Engineer: The starting design is an antibody Fv against an excisionase family DNA binding protein from Streptomycetaceae. How does it sit?

Target: MSVMSHHGAEAAAPVLYRVTEATTVLRLSRTVIYELIRAGRLRTVTEGRTRLVPASAIADYVALLEREAGAGR

Starting design: VH: EVQLVESGGGLVQPGGSLRLSCAASGFSISNSDMHWVRQAPGKGLEWVASIDTDNGQTSYADSVKGRFTISADTSKNTAYLQMNSLRAEDTAVYYCARDEFNDSDGGISVIEMNYWGQGTLVTVSS VL: DIQMTQSPSSLSASVGDRVTITCRASQSVLSIVAWYQQKPGKAPKLLIYSASRLQSGVPSRFSGSRSGTDFTLTISSLQPEDFATYYCQQAFNGHTFGQGTKVEIK

In silico complex, binder last:
């Protein structure tokens, strides 16, 4: 293992997730993910017939939750 | 025709084990959420466990964590509940249930537990 | 843990009555609430999903609504086959059923 090395093998995180992959990333059930999409809280894009969750949409959703938690103090 | 059939219930002593099966027909359990829900005699419904058969994610009620394991075998189109360290309070009819997911141009919906089996009785008694 | 406080625990009603059953979630569950009917010795049957969506094959006298964390099942004109126990259920975080409401003939 290289000490403080930027040259190690580092797998790039996906930039697009399938819905079933987003359940793992967010640790939410498929039921919750679909309801978040339906309610407009989690943004998706479409490639052909495939619904995909951009990594930026996941980040925006986390930021939304952080804002709501601060507001509800 | 969609059908779920539970089996494997019976009489067992405290501390014992049972494995319940939920055989599905009329649909594939792949890409599904499958659930176990129990009902003690004369009591209400209690969720026990769930599995997402696509990614293998599981979740459990606190009352059964560490003792029960939900699993699925898509080649046999069957979900399972392994129950260990059984207690008297685990006595119940155990139902399996399945969600339906829709994602189309007409919209997204999750139809929670729209299919149920008829249940299998587990009795934990000395 | 999310609690679903269902009320009343039982009620008596006549055929033709309007019946209302409520559930309150202990925190936000979005609209991820379902309502089930159960008759003695039978498995539960889904009536309403997503708080207000009517399941296929369920009569239109059944309806559901949400106001914040309060959820309501309404039967607009009770029929003889509607005497049963009703449960609400959230699926936002794990699953939680209400304690049930037994609807009995008066």

Analyst: Structures and changes in binding here are all predictions, never measurements. Numbering is sequential along each chain. Heavy N31 and D52 hold target R30, while heavy D54 and N55 reach target T20. Heavy CDR-H3 covers the helix bearing target T31, Y34 and I37 and extends to target R51. The light chain meets target V32 and E35.

Engineer: The first trial combines heavy D54->E, Q57->R and N114->A. D54 packs against and hydrogen-bonds to target T20, Q57 grazes target T23 and L28, and N114 has no steady contact.

Analyst: The set is predicted to be tolerated, without gain, so the start remains the parent. E54 trades its hydrogen bond for a salt bridge to target R30, and R57 bonds to the backbone of target T23 and L28. Gains and losses may cancel.

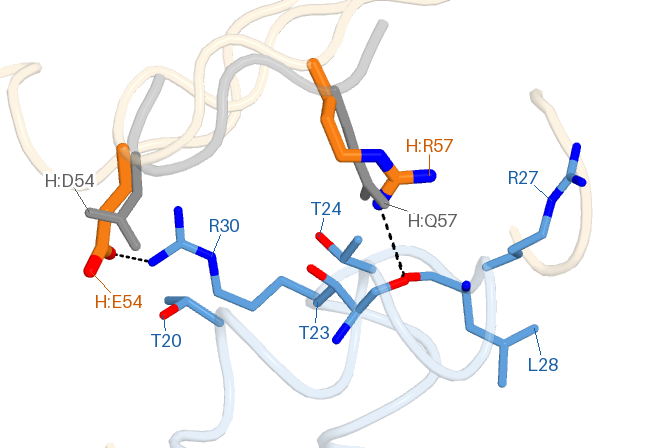
Heavy Q57->R and D54->E near target T20, T23, L28 and R30, with old side chains gray, new ones orange and target residues blue. These views use one predicted model apiece and draw its polar contacts as dashes; the text follows the consensus of the predictions, so the two can differ.

Engineer: What about heavy D103->E with light S31->R and I32->P? D103 lies against target Y34 and salt-bridges target R51, S31 has no stable partner, and I32 rests on target V32 and E35.

Analyst: Predicted affinity is lower. No reliable pose emerges, so contacts cannot explain it, though proline might distort the light loop.

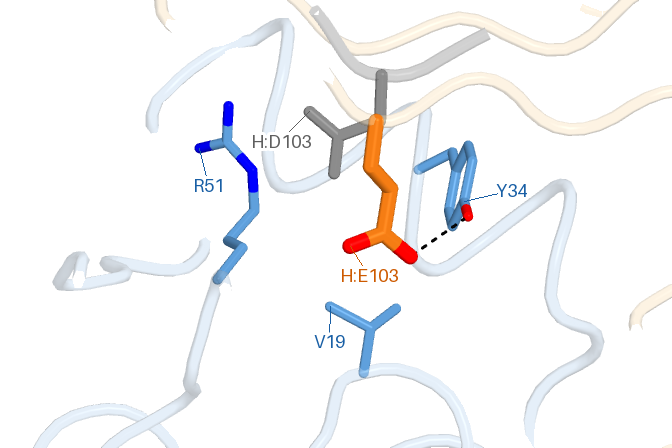
Heavy D103->E beside target Y34 and R51.

Engineer: Take heavy N55->F and F101->L with light L30->A. N55 hydrogen-bonds to target T20 and T23, F101 covers target R30, T31 and Y34, and L30 brushes target L36.

Analyst: That is predicted to be very damaging, and the binder's placement becomes uncertain. Losing the ring at heavy 101 could matter, but nothing isolates it.

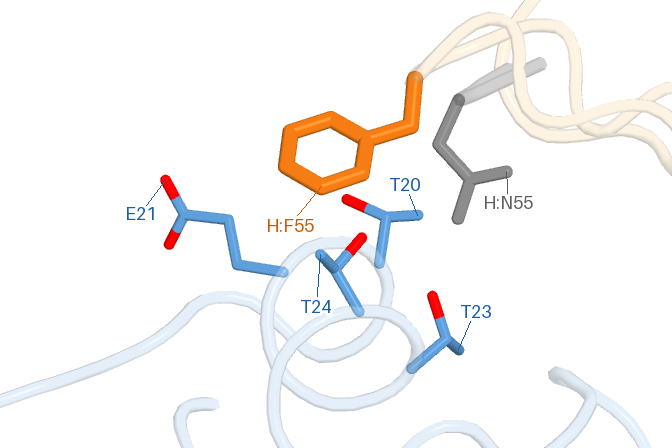
Heavy N55->F near target T20 and T23.

Engineer: And heavy F101->W alone, at that spot over target R30, T31 and Y34?

Analyst: Predicted affinity is about unchanged, and the parent stays. W101 keeps target R30 and Y34 but loses T31, while heavy D54 gains a salt bridge to R30. Either aromatic ring seems to serve.

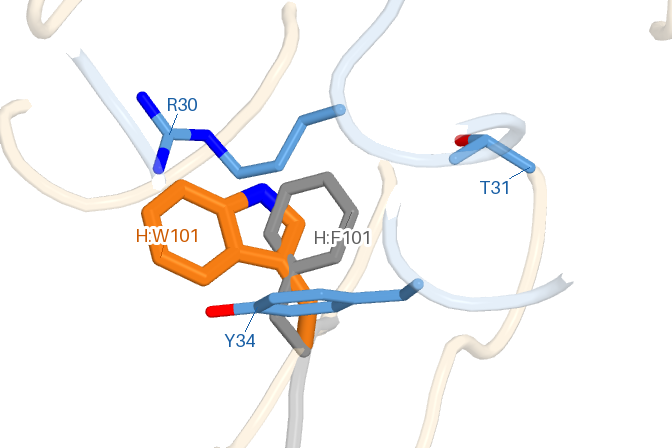
Heavy F101->W against target R30, T31 and Y34.

Engineer: Suppose heavy F101->W comes with heavy D103->N, altering the salt-bridge partner of target R51.

Analyst: The pair is predicted to be damaging, with no dependable pose. Since tryptophan alone is neutral, D103->N is implicated, probably because an amide lacks the charge to complement arginine.

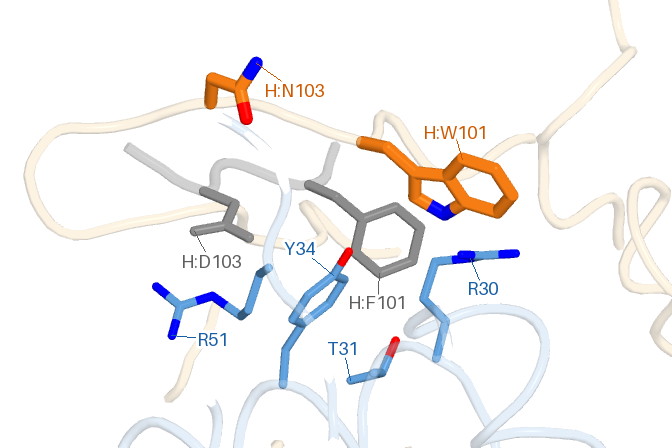
Heavy F101->W and D103->N near target R30, Y34 and R51.

Engineer: Light F92 leans on target V32. What does F92->N do?

Analyst: It is predicted to be tolerated, though it does not replace the parent. N92 hardly reaches V32, suggesting that this packing contributes little.

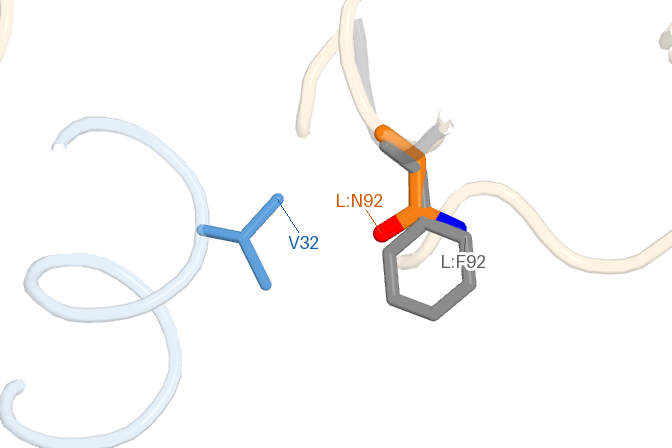
Light F92->N beside target V32.

Engineer: Next are heavy D52->G and I108->R with light L30->F. D52 salt-bridges target R30, I108 sits against target Y34, I37 and R51, and L30 skims target L36.

Analyst: Predicted affinity is far lower, and no pose is trustworthy. Removing an acid from beside one target arginine and putting a positive charge beside another are both plausible causes.

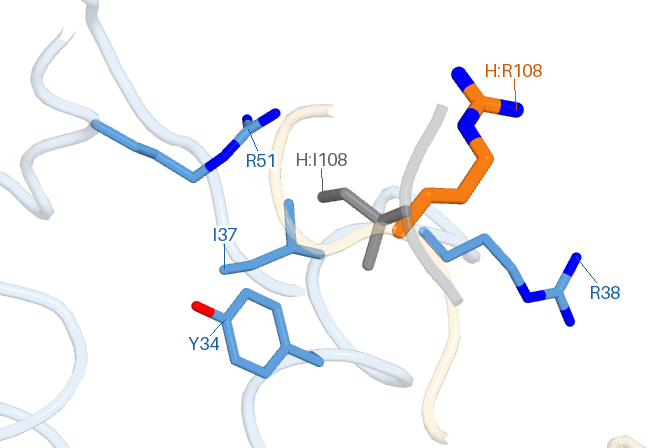
Heavy I108->R, overlaid on the parent's pose, near target Y34, I37, R38 and R51.

Engineer: Consider heavy I108->V, on that same patch, with light S31->K, where serine has no lasting contact.

Analyst: This is predicted to be advantageous and becomes the parent. V108 keeps the old partners and adds target R38, while K31 only grazes target E35. Heavy S104 gains a backbone hydrogen bond to target R51, and heavy D103 leaves target Y34. The smaller valine may let the loop settle, although the substitutions are not separated.

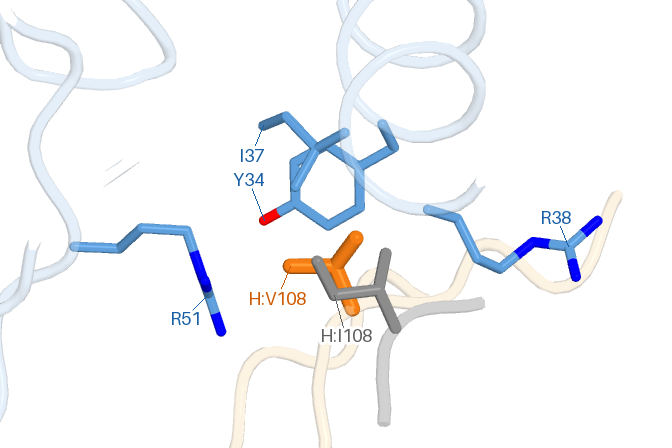
Heavy I108->V among target Y34, I37, R38 and R51.

Engineer: How about heavy N55->Q and G107->F with light F92->H? N55 bonds to target T20 and T23, G107 brushes target R51, and F92 rests on target V32.

Analyst: Together they are predicted to be damaging. Q55 packs against target T20 and E21 and bonds to T24 instead, while F107 and H92 make only glancing contact. Replacing glycine might strain the loop, but the cause is unresolved.

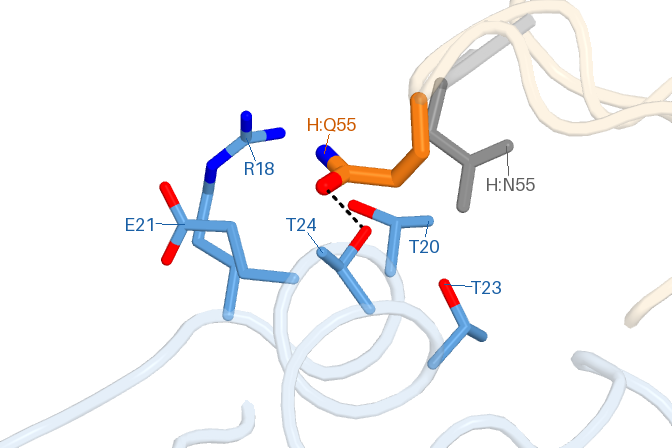
Heavy N55->Q near target T20, E21, T23 and T24.

Engineer: Now heavy D54->E and N55->V, with light K31->S. Both heavy residues hydrogen-bond to target T20, N55 also to T23, and K31 skims target E35.

Analyst: Predicted affinity is higher, so all three carry forward. E54 and V55 pack against T20, E54 salt-bridges target R30, and light L30 now rests on E35. The old hydrogen bonds appear dispensable, as does the lysine. E54 brought no gain in the first trial's combination, so valine may contribute.

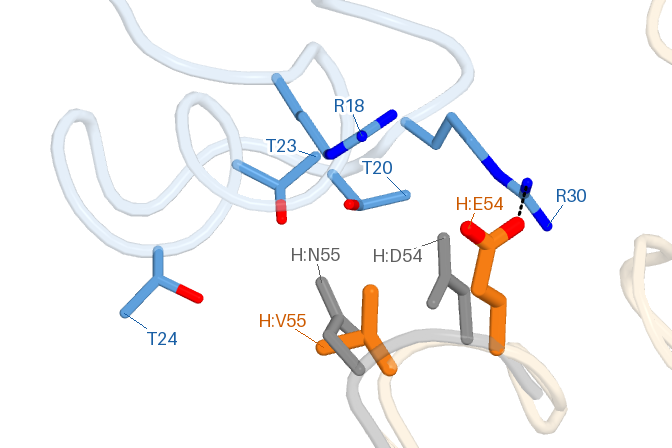
Heavy D54->E and N55->V near target T20, T23 and R30.

Engineer: What of heavy V108->L and light L30->T? V108 contacts target Y34, I37, R38 and R51, and L30 contacts target E35.

Analyst: The prediction is that they are damaging. L108 loses R38, T30 scarcely meets E35, and heavy S104 loses its bond to R51, although heavy E54 gains one to target T20. Like isoleucine, leucine may be too bulky for the fit valine allows.

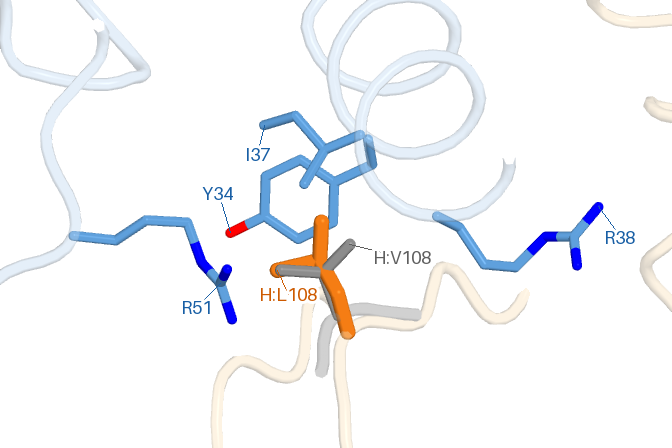
Heavy V108->L among target Y34, I37, R38 and R51.

Engineer: Another trial pairs heavy D52->N with light I32->L. D52 salt-bridges target R30, and I32 now lies against target T31, V32 and E35.

Analyst: They are predicted to be tolerated, leaving the parent in place. L32 keeps the same partners, and N52 hydrogen-bonds to R30. Heavy N31 loses its bond to R30, but the backbone of heavy S32 gains one, and heavy E54 bonds to target T20. These may offset the lost charge.

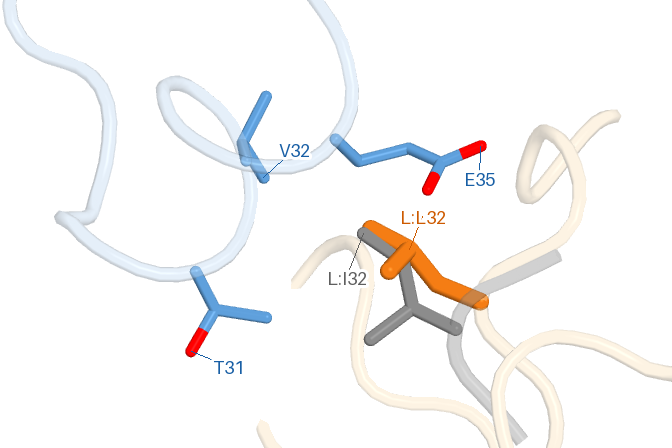
Light I32->L against target T31, V32 and E35.

Engineer: And heavy D52->Q with heavy V55->R, where the old residues hold target R30 and T20 respectively?

Analyst: Here predicted affinity is lower. R55 still packs against T20, but Q52 nearly loses R30, and heavy N31's bond to it goes. Glutamine may be too long to bond as asparagine does, and the added positive charge may also hurt.

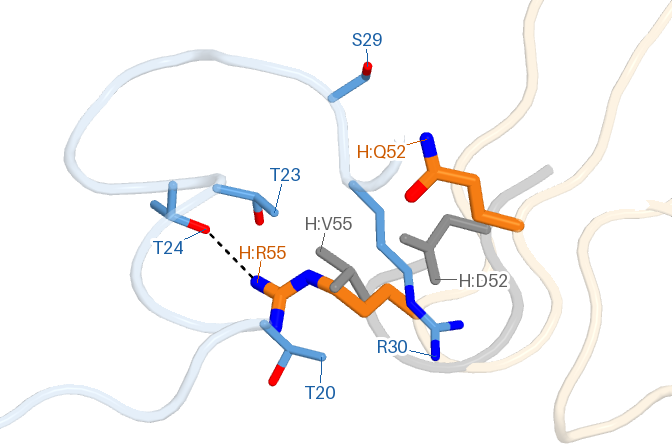
Heavy V55->R and D52->Q near target T20 and R30.

Engineer: Take heavy N31->K, F101->R and V108->M. N31 bonds to target R30, F101 covers target R30, T31 and Y34, and V108 spans target Y34, I37, R38 and R51.

Analyst: The combination is predicted to be severely damaging. K31 has no steady partner, R101 puts like charge against R30, and both R101 and M108 lose Y34. The salt bridges from heavy D33 to R30 and heavy D103 to R51 disappear. Repulsion and lost packing probably both contribute.

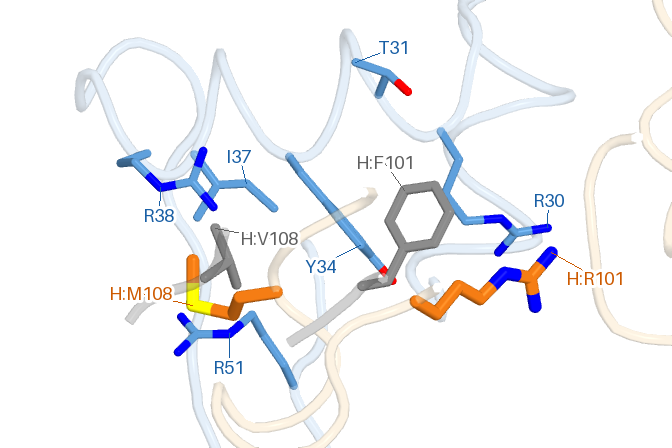
Heavy V108->M and F101->R near target R30, Y34, I37 and R51.

Engineer: What about light I32->Y alone, where isoleucine meets target T31, V32 and E35?

Analyst: Predicted affinity is much lower, with no credible pose. Since leucine fits, the site likely takes an aliphatic side chain but lacks room for tyrosine.

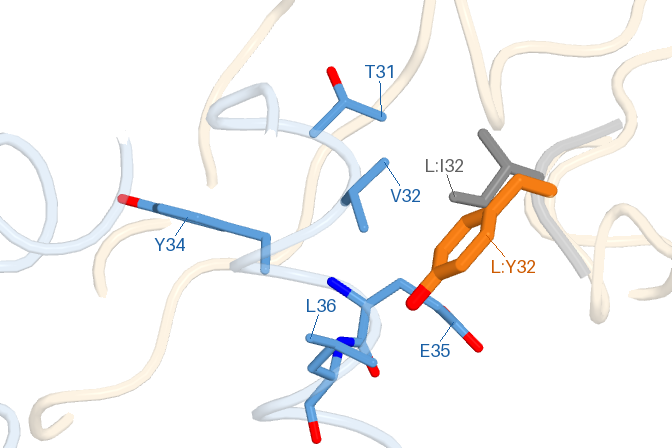
Light I32->Y, overlaid on the parent's pose, near target T31, V32 and E35.

Engineer: Heavy D33 salt-bridges target R30 in the parent. How does D33->K fare?

Analyst: It is predicted to be advantageous and is kept. K33 only brushes target S29, R30 and T31, heavy E54 gains packing on R30, and heavy N31 loses its bond there. These contacts do not explain the gain.

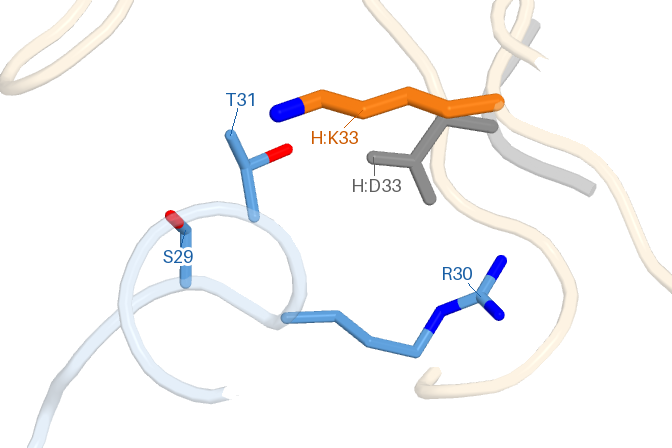
Heavy D33->K near target S29, R30 and T31.

Engineer: Which design is best overall?

Analyst: The one carrying heavy D33->K, D54->E, N55->V and I108->V. Its predicted affinity is far higher than the start's, with moderate confidence in the interface.

Final design: VH: EVQLVESGGGLVQPGGSLRLSCAASGFSISNSKMHWVRQAPGKGLEWVASIDTEVGQTSYADSVKGRFTISADTSKNTAYLQMNSLRAEDTAVYYCARDEFNDSDGGVSVIEMNYWGQGTLVTVSS VL: DIQMTQSPSSLSASVGDRVTITCRASQSVLSIVAWYQQKPGKAPKLLIYSASRLQSGVPSRFSGSRSGTDFTLTISSLQPEDFATYYCQQAFNGHTFGQGTKVEIK

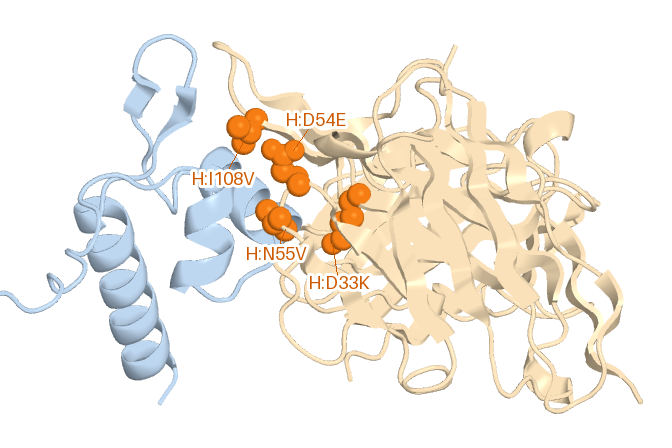
The whole final complex, with the target pale blue, the binder pale orange and side chains differing from the start as orange spheres.

Engineer: So what does this target want?

Analyst: The predictions favor an acid at heavy 103 for target R51, and aspartate or asparagine at heavy 52 for target R30. They favor an aromatic at heavy 101 and compact valines at heavy 108 and 110 around target Y34. Glutamate and valine at heavy 54 and 55 suit target T20 together, and light 32 wants isoleucine or leucine by target V32. Light 92 appears forgiving.

Avoid tyrosine at light 32 and an amide at heavy 103. Arginine at heavy 101 or 108 is suspect, though seen only in combinations. Charge matching is no universal rule here, since lysine at heavy 33 is favored over an acid that pairs with target R30.